Edits to a minibinder against a DUF2249 domain-containing protein from Duganella

Target sequence: MNSALAPGASSRLLDVGGLEPPEPMVRILEALDTLAPPERLRVLIDREPVPLYRILLRNGYQYHSAVTDEQRYQVTIWLADGA

Starting binder sequence: ERERERRERERRERERRERTARLIFRMFGGPDKDDPEVLEIVLKLLEGGVKDPEAIAELKKEIKKNRDKFSPDFYQFLIYQLEQAEYRLKKENQ

Backbone model:
């Protein structure tokens, strides 16, 4: 339901669950380096990456965080319009 | 021959870690990119995580010693990564 925000929007799924630190962050950063509108990056991660959120905003991204179960998070990231 | 392949793999992994460190500095801002102590700390973190409590404690000590060289967000993020590594080690021992 949440992935159908706009017609023609595309998303790339990145599941970093079970990876040892800092590999989840490394893979997220690598994916962000190639992310371009209208593509969104959907990240599945075991713990909420709260320290990442301010960094995303400072670098022109927006995000939406949702809990998919008690121990997992889905963070959707995209470039802000007009960045 | 086989040692040569191992050395080449290690070199490619080292190059990936260096590129990732540059991305980290760019995204998190703040630290002096030319400071060898800051770069060494980040590279140690990137070597696939820290798998033993003494290595984690040592890296935390180095990060705290160089705290003024990190932006507050970068410092908190580095410490967060090490705390997650400690948590995973505790779970693996159960």
């Amino acid at each position: 339901m949440n992935s159908a925000l706009a017609p023609g929007a595309s998303s790339r799924l990145l599941d970093v669950g079970g990876l040892e630190p800092p590999e989840p962050m490394v893979r997220i950063l690598e994916a962000l380096d190639t992310l371009a509108p209208p593509e969104r990056l959907r990240v599945l991660i075991d713990r909420e990456p709260v320290p990442l959120y301010r960094i995303l905003l400072r670098n022109g991204y927006q995000y939406h965080s949702a809990v998919t179960d008690e121990q997992r998070y889905q963070v959707t990231i995209w470039l802000a319009d007009g960045a | 021959e086989r040692e040569r392949e191992r050395r080449e793999r290690e070199r490619r992994e080292r190059e990936r870690r260096e590129r990732t460190a540059r991305l980290i500095f760019r995204m998190f801002g703040g630290p002096d990119k030319d400071d060898p102590e800051v770069l060494e700390i980040v590279l140690k973190l990137l070597e696939g995580g820290v798998k033993d409590p003494e290595a984690i404690a040592e890296l935390k000590k180095e990060i705290k010693k160089n705290r003024d060289k990190f932006s507050p967000d970068f410092y908190q993020f580095l410490i967060y990564q090490l705390e997650q590594a400690e948590y995973r080690l505790k779970k693996e021992n159960q």

All structures here are models, and the effects on binding are computed estimates that no experiment has tested.

Step 1. The p.Tyr80Trp variant is predicted to bind more strongly than the starting design. In the binder's fourth helix, Tyr80 rests on target Pro51 and hydrogen-bonds to the backbone of target Glu48. Trp80 lacks that bond in this model but covers both Pro49 and Pro51. Proline rings sit well against aromatic faces, so the broader indole probably suits this patch. The variant becomes the current lead.

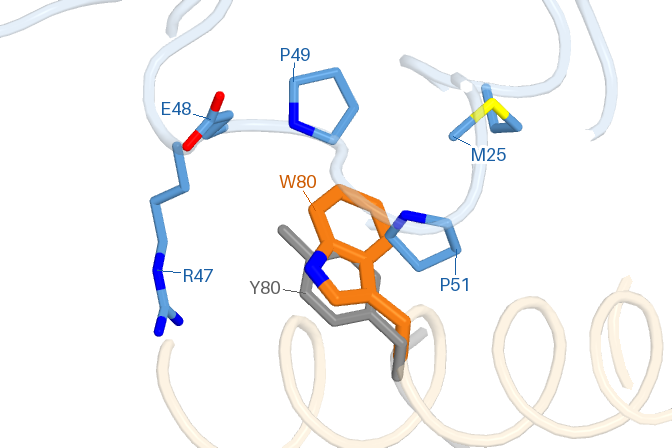
The p.Tyr80Trp edit near target Glu48, Pro49 and Pro51, with the old side chain gray, the new one orange and target residues blue. Here and below, any dashes link polar atoms that lie close in one sampled model; only those that persist from model to model count as bonds in the text.

Step 2. For p.Leu45Tyr/p.Phe77Pro, the predicted effect on binding is strongly unfavorable. In the current lead, binder Leu45 in the second helix grazes target Pro22, and Phe77 in the fourth lies against target Met25. The variant cannot be placed reliably on the target. Proline removes an aromatic face and may distort the helix, though Tyr45 could share the blame. Both edits are dropped.

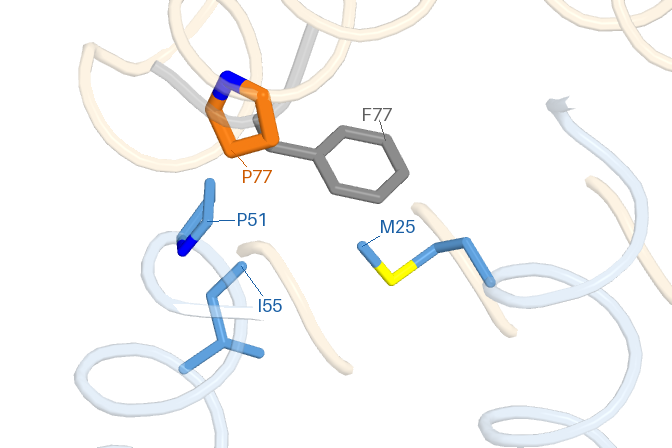
The p.Phe77Pro edit beside target Met25, Pro51 and Ile55.

Step 3. Consider p.Phe28His, which is predicted to worsen binding relative to the current lead. Position 28, in the binder's first helix, touches target Ile55 with either side chain. Ile55 also gains binder Phe77 as a neighbor and loses Asp73. A polar imidazole is plausibly a poor partner for a hydrocarbon side chain that offers no hydrogen bond. Phe28 stays.

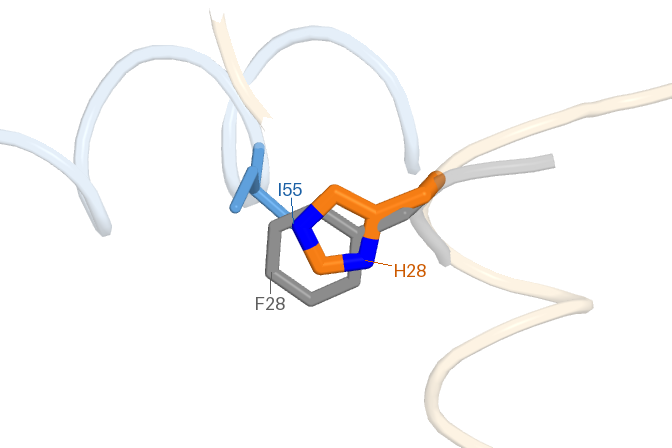
The p.Phe28His edit next to target Ile55.

Step 4. Predicted binding for p.Leu23Gly/p.Trp80Tyr is far weaker than for the current lead. Leu23, in the binder's first helix, leans on target Leu29 and Asp33, while glycine makes no lasting contact and tends to loosen helices. Tyr80 touches target Pro49 and Pro51 and bonds to the Glu48 backbone, but it reverses the gain of step 1. Both edits probably cost something, and neither is kept.

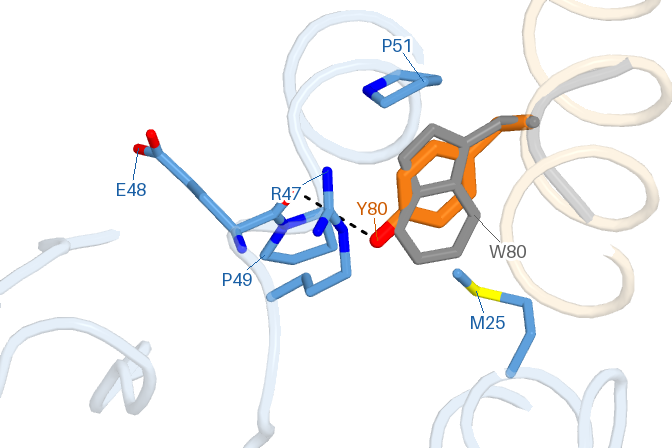
The p.Trp80Tyr edit among target Met25, Glu48, Pro49 and Pro51.

Step 5. If the binder is edited by p.Lys51Arg/p.Gln81Lys, it is expected to bind much less strongly than the current lead. Binder Lys51, in a loop, forms a salt bridge with target Glu20, and Gln81 in the fourth helix touches target Met25. The variant has no dependable bound model. Arginine preserves the charge at 51, whereas Lys81 brings a new charge to a largely nonpolar patch and is the likelier suspect. The pair is discarded.

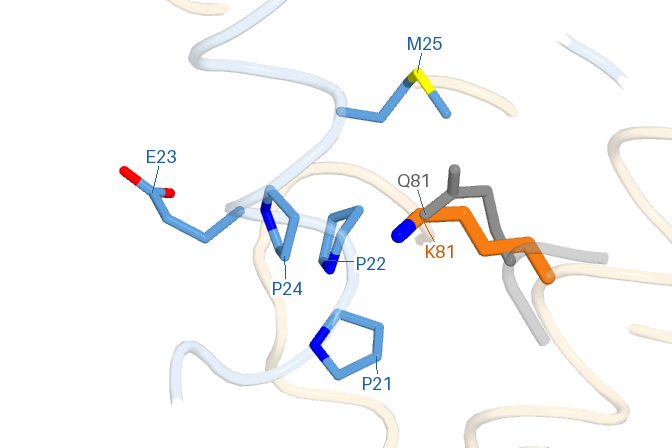
The p.Gln81Lys edit near target Pro21, Pro22 and Met25, with the variant laid onto the earlier design's pose.

Step 6. The p.Phe28Met/p.Phe77Tyr variant is predicted to show far weaker binding than the current lead. Binder Met28 keeps target Ile55 and adds Met25. Binder Tyr77 extends from target Met25 to Pro51, Leu52 and Ile55, while binder Arg16 and Asp73 lose packing against target Glu30 and Ile55, respectively. The wider contacts do not explain the drop. Burying a hydroxyl among nonpolar residues may be costly, but the edits are not separated. Neither carries forward.

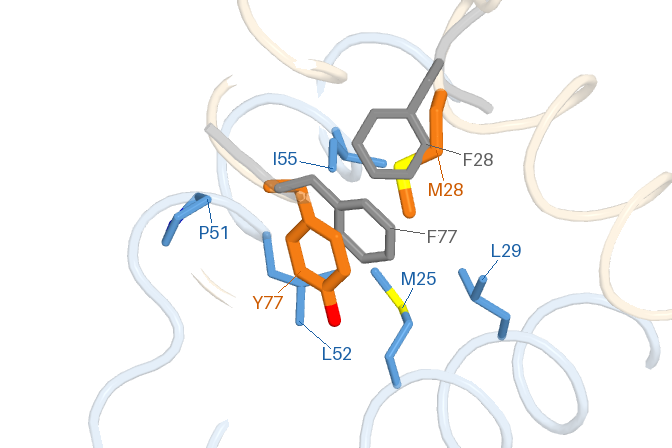
The p.Phe28Met/p.Phe77Tyr edits with target Met25, Pro51, Leu52 and Ile55.

Step 7. The computed verdict on p.Arg26His/p.Gln81Phe is strongly unfavorable. Arg26, in the binder's first helix, has a salt bridge with target Asp33. The shorter, mostly neutral histidine loses it and only brushes target Asn59. Binder Phe81 spreads from target Met25 onto Pro21 and Pro22, and binder Gln84 loses its hold on Pro21. Either the missing charge pair or crowding at the prolines could be responsible. The current lead stands.

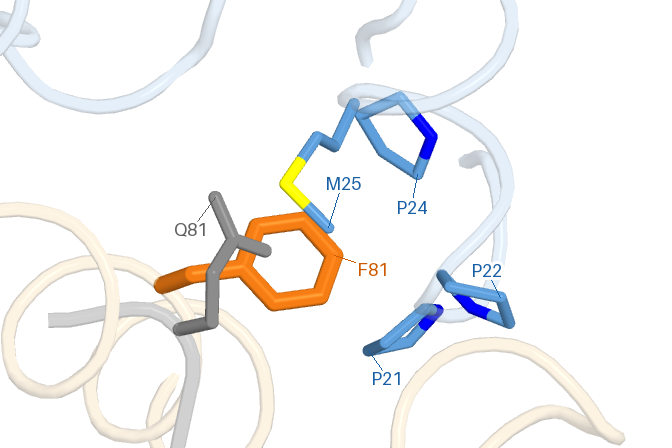
The p.Gln81Phe edit against target Pro21, Pro22 and Met25.

Step 8. Consider p.Leu23Gly/p.Phe77Leu, which is expected to weaken binding relative to the current lead. Binder Gly23 again gives up target Leu29 and Asp33. Binder Leu77 remains nonpolar, keeping target Met25 and reaching Pro51 and Ile55. Both Gly23 variants fall behind, which suggests that the leucine at 23 matters, though it is never removed alone. These edits are set aside.

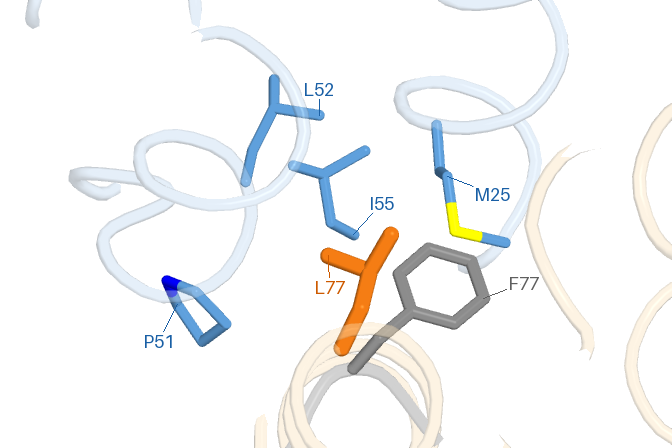
The p.Phe77Leu edit near target Met25, Pro51 and Ile55.

Step 9. Modeled binding for p.Lys51Arg/p.Gln84Lys seems weaker than for the current lead. Binder Arg51 preserves the salt bridge with target Glu20. In the binder's fourth helix, Gln84 touches target Pro21 and both contacts and hydrogen-bonds to target Arg47. Lys84 retains only Pro21, and binder Tyr87 also parts from Arg47. Replacing a neutral amide with a positive charge beside an arginine is the more plausible cause. Neither edit is retained.

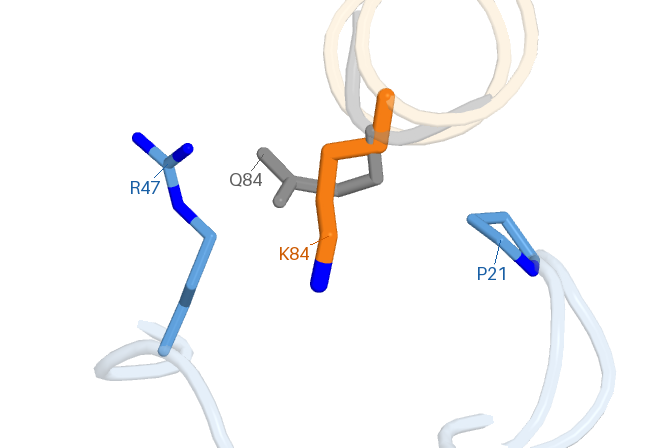
The p.Gln84Lys edit beside target Pro21 and Arg47.

Step 10. With p.Thr20Gly/p.Trp80Val, the binder is predicted to bind less strongly than the current lead. Thr20 in the binder's first helix rests on target Val26, a contact glycine cannot supply. Binder Val80 reaches target Pro51 but no longer Pro49. Binder Arg88 gains a hydrogen bond to the backbone of target Gly18, which apparently cannot offset thinner packing along both helices. The current lead is unchanged.

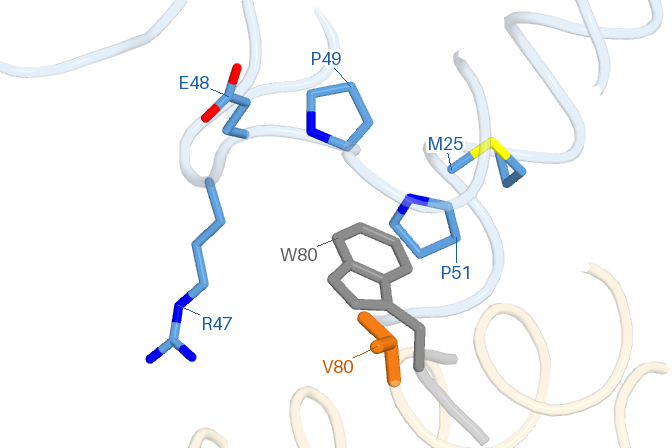
The p.Trp80Val edit near target Glu48, Pro49 and Pro51.

Step 11. The p.Arg16Ile/p.Thr20Val variant is expected to bind more weakly than the current lead. Arg16, in the binder's first helix, forms salt bridges with target Glu23 and Glu30, although it also lies near the like-charged target Arg27. Ile16 has no stable partner. Binder Val20 keeps target Val26 and adds Glu30, and binder Arg19 pairs with target Asp33. Nonpolar side chains may suit this charged edge poorly, but the cause is unresolved. Both edits are dropped.

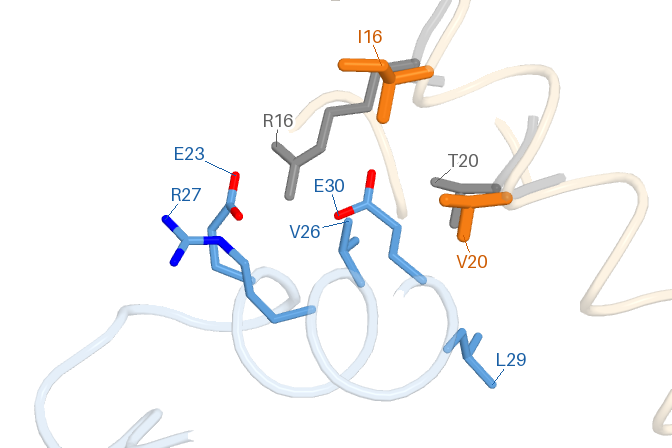
The p.Arg16Ile/p.Thr20Val edits facing target Glu23, Val26, Arg27 and Glu30.

Step 12. For p.Met27Phe/p.Gln81Asn, the predicted effect on binding is favorable. Met27, in the binder's first helix, touches target Leu32, Ile55, Asn59 and Tyr61 and has a backbone hydrogen bond to Asn59. Phe27 keeps these and adds target Leu29, which binder Ile24 lets go. Binder Asn81 touches target Pro22 where glutamine touched Met25. A rigid ring may fill the largely hydrophobic site better, and a shorter amide may fit more easily at 81, so credit cannot be assigned. This variant becomes the current lead.

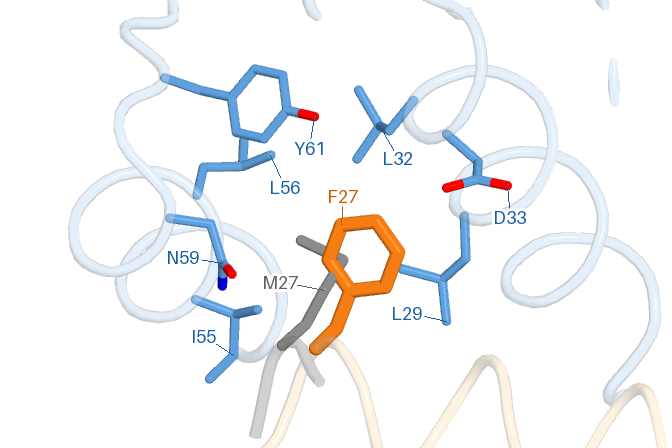
The p.Met27Phe edit among target Leu29, Leu32, Ile55, Asn59 and Tyr61.

Step 13. Consider p.Asn81Phe, which is predicted to make binding much worse than in the current lead. Binder Asn81 meets only target Pro22, whereas Phe81 lies across Pro21, Pro22 and Met25. As a lone edit, it shows that added contact need not help. The ring may be too bulky to let the helix settle, which would also fit step 7. Asn81 stays.

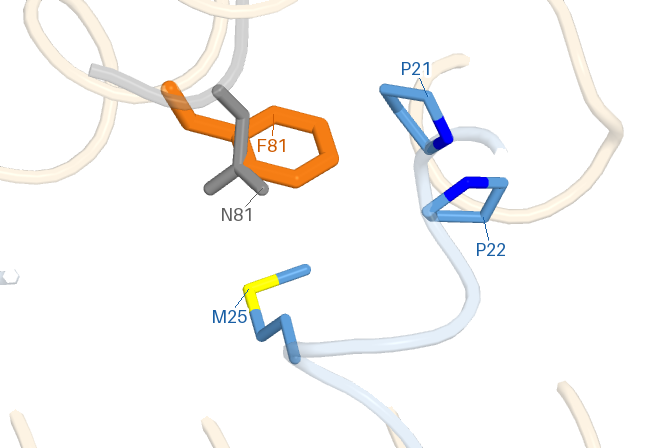
The p.Asn81Phe edit against target Pro21, Pro22 and Met25.

Step 14. Predicted binding for p.Arg16Asn/p.Phe28Ala is stronger than for the current lead. By now binder Arg16 has no persistent target contact, and Asn16 has none either. Binder Ala28 still touches target Ile55, while neighboring Phe27 no longer does. The contacts do not account for the gain. A small nonpolar residue at 28 may relieve crowding, consistent with the poorer histidine and methionine variants, but Asn16 could also contribute. Both edits enter the current lead.

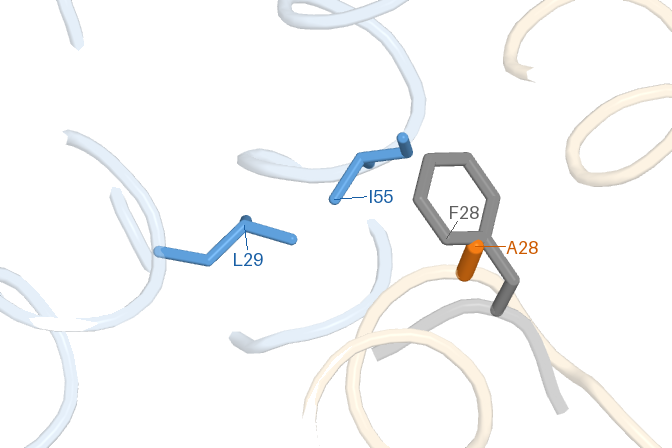
The p.Phe28Ala edit near target Leu29 and Ile55.

Step 15. If the binder is edited by p.Asp73Asn/p.Glu92Ala, it is expected to bind about as strongly as the current lead. Asp73, early in the binder's fourth helix, forms salt bridges with target Arg54 and Arg58. Asn73 loses both but still rests on Arg54. Binder position 92 has no regular contact before or after. The bridges may be worth little because water competes for exposed charges. The edits are not adopted.

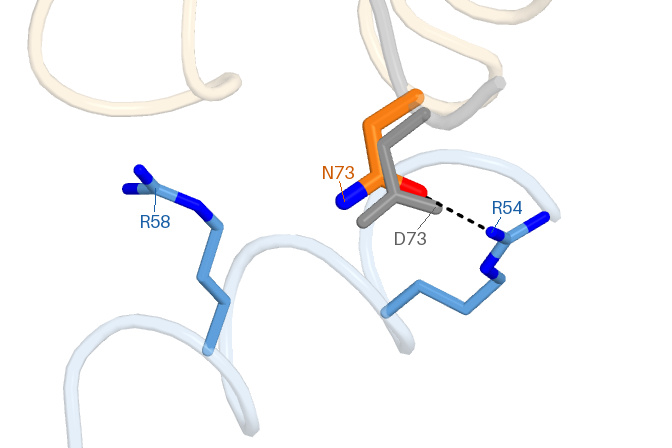
The p.Asp73Asn edit beside target Arg54 and Arg58.

Step 16. The p.Pro72Glu/p.Asp73Asn variant is predicted to show binding on par with the current lead. Neither proline nor glutamate at binder position 72 holds on to the target. Binder Asn73 again loses the salt bridges, this time hydrogen-bonding to target Arg54, and binder Phe27 gains contact with target Tyr61. A neutral polar residue appears adequate at 73. The current lead remains.

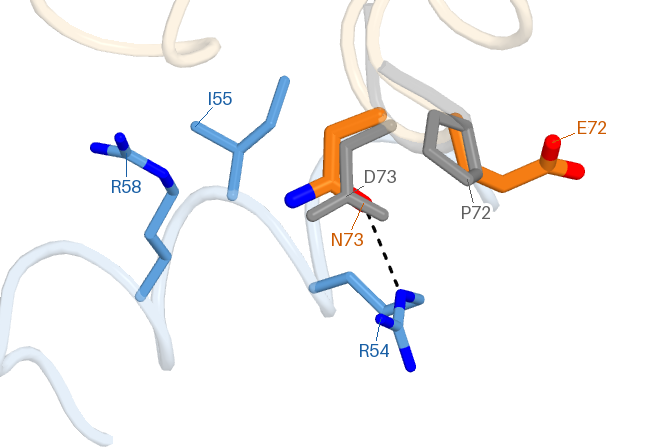
The p.Pro72Glu/p.Asp73Asn edits near target Arg54, Ile55 and Arg58.

Step 17. The computed effect of p.Glu5Ser/p.Gln76Asp on binding is roughly neutral. Position 5, early in the binder's first helix, has no consistent target contact in either form. Position 76, in the fourth helix, only skims target Pro51 as glutamine or aspartate. Both sites seem too peripheral for these polar swaps to matter, and neither edit is kept.

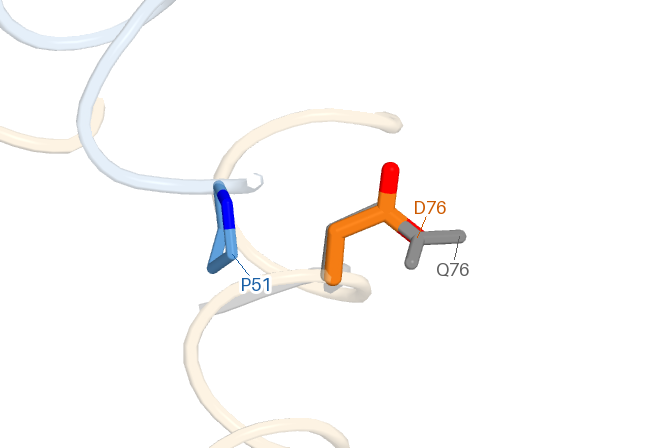
The p.Gln76Asp edit near target Pro51.

Step 18. Consider p.Pro53Glu, which is predicted to leave binding about level with the current lead. Position 53, in the binder's third helix, does not engage the target with either residue. Binder Phe27 picks up target Tyr61 and binder Asp73 stops packing against target Arg54, with no evident net effect. The edit is not carried forward.

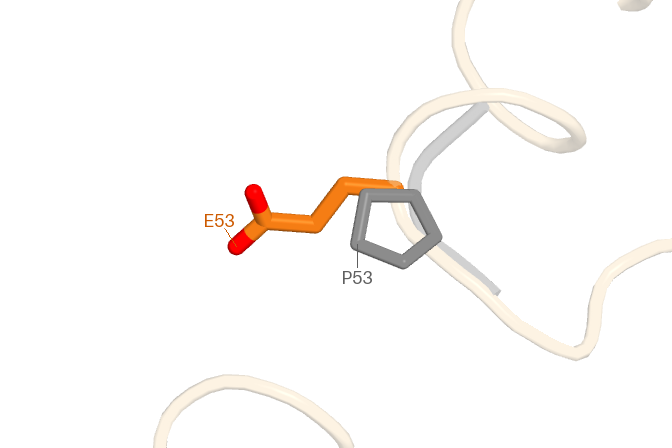
The p.Pro53Glu edit, with no target residue close enough to be drawn.

The best design is the one from step 14, carrying p.Arg16Asn/p.Met27Phe/p.Phe28Ala/p.Tyr80Trp/p.Gln81Asn. Its interface is modeled with confidence, and its predicted binding is far stronger than that of the starting design.

Final binder sequence: ERERERRERERRERENRERTARLIFRFAGGPDKDDPEVLEIVLKLLEGGVKDPEAIAELKKEIKKNRDKFSPDFYQFLIWNLEQAEYRLKKENQ

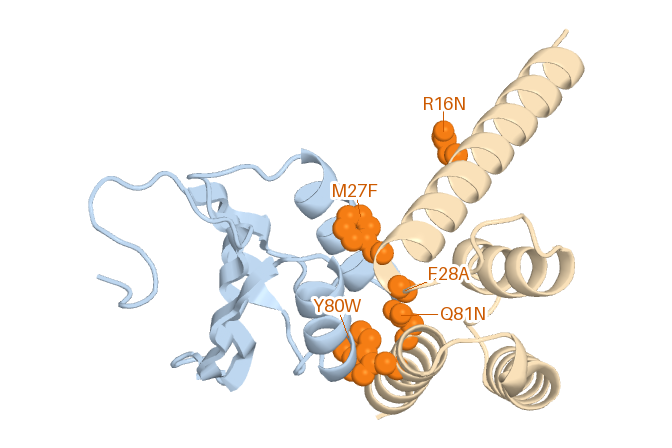
The final complex, with the target pale blue, the binder pale orange and side chains that differ from the start as orange spheres.

Against this target, the predictions favor a nonpolar core carried by the binder's first and fourth helices. The clearest preference is for a broad aromatic at binder position 80, with tryptophan over target Met25, Pro49 and Pro51. The best design also sets Phe77 against target Met25, Leu29 and Ile55, Phe27 against Leu29, Leu32 and Asn59, Leu23 against Leu29, and Thr20 against Val26. Beside these it uses small residues, Ala28 at target Ile55 and Asn81 at target Pro22. Most of these preferences rest on paired edits and are correspondingly tentative.

Around the core, the predictions favor keeping binder Gln84 as a neutral hydrogen-bond partner for target Arg47, along with the salt bridges from binder Arg26 to target Asp33 and from binder Lys51 to target Glu20. The charge at binder position 73 appears dispensable, and positions 5, 53, 72, 76 and 92 tolerate the edits tried. The clearest things to avoid in the binder are phenylalanine at 81 and histidine at 28. With less certainty, the models also disfavor lysine at 81 or 84, proline or tyrosine at 77, and glycine at 20 or 23.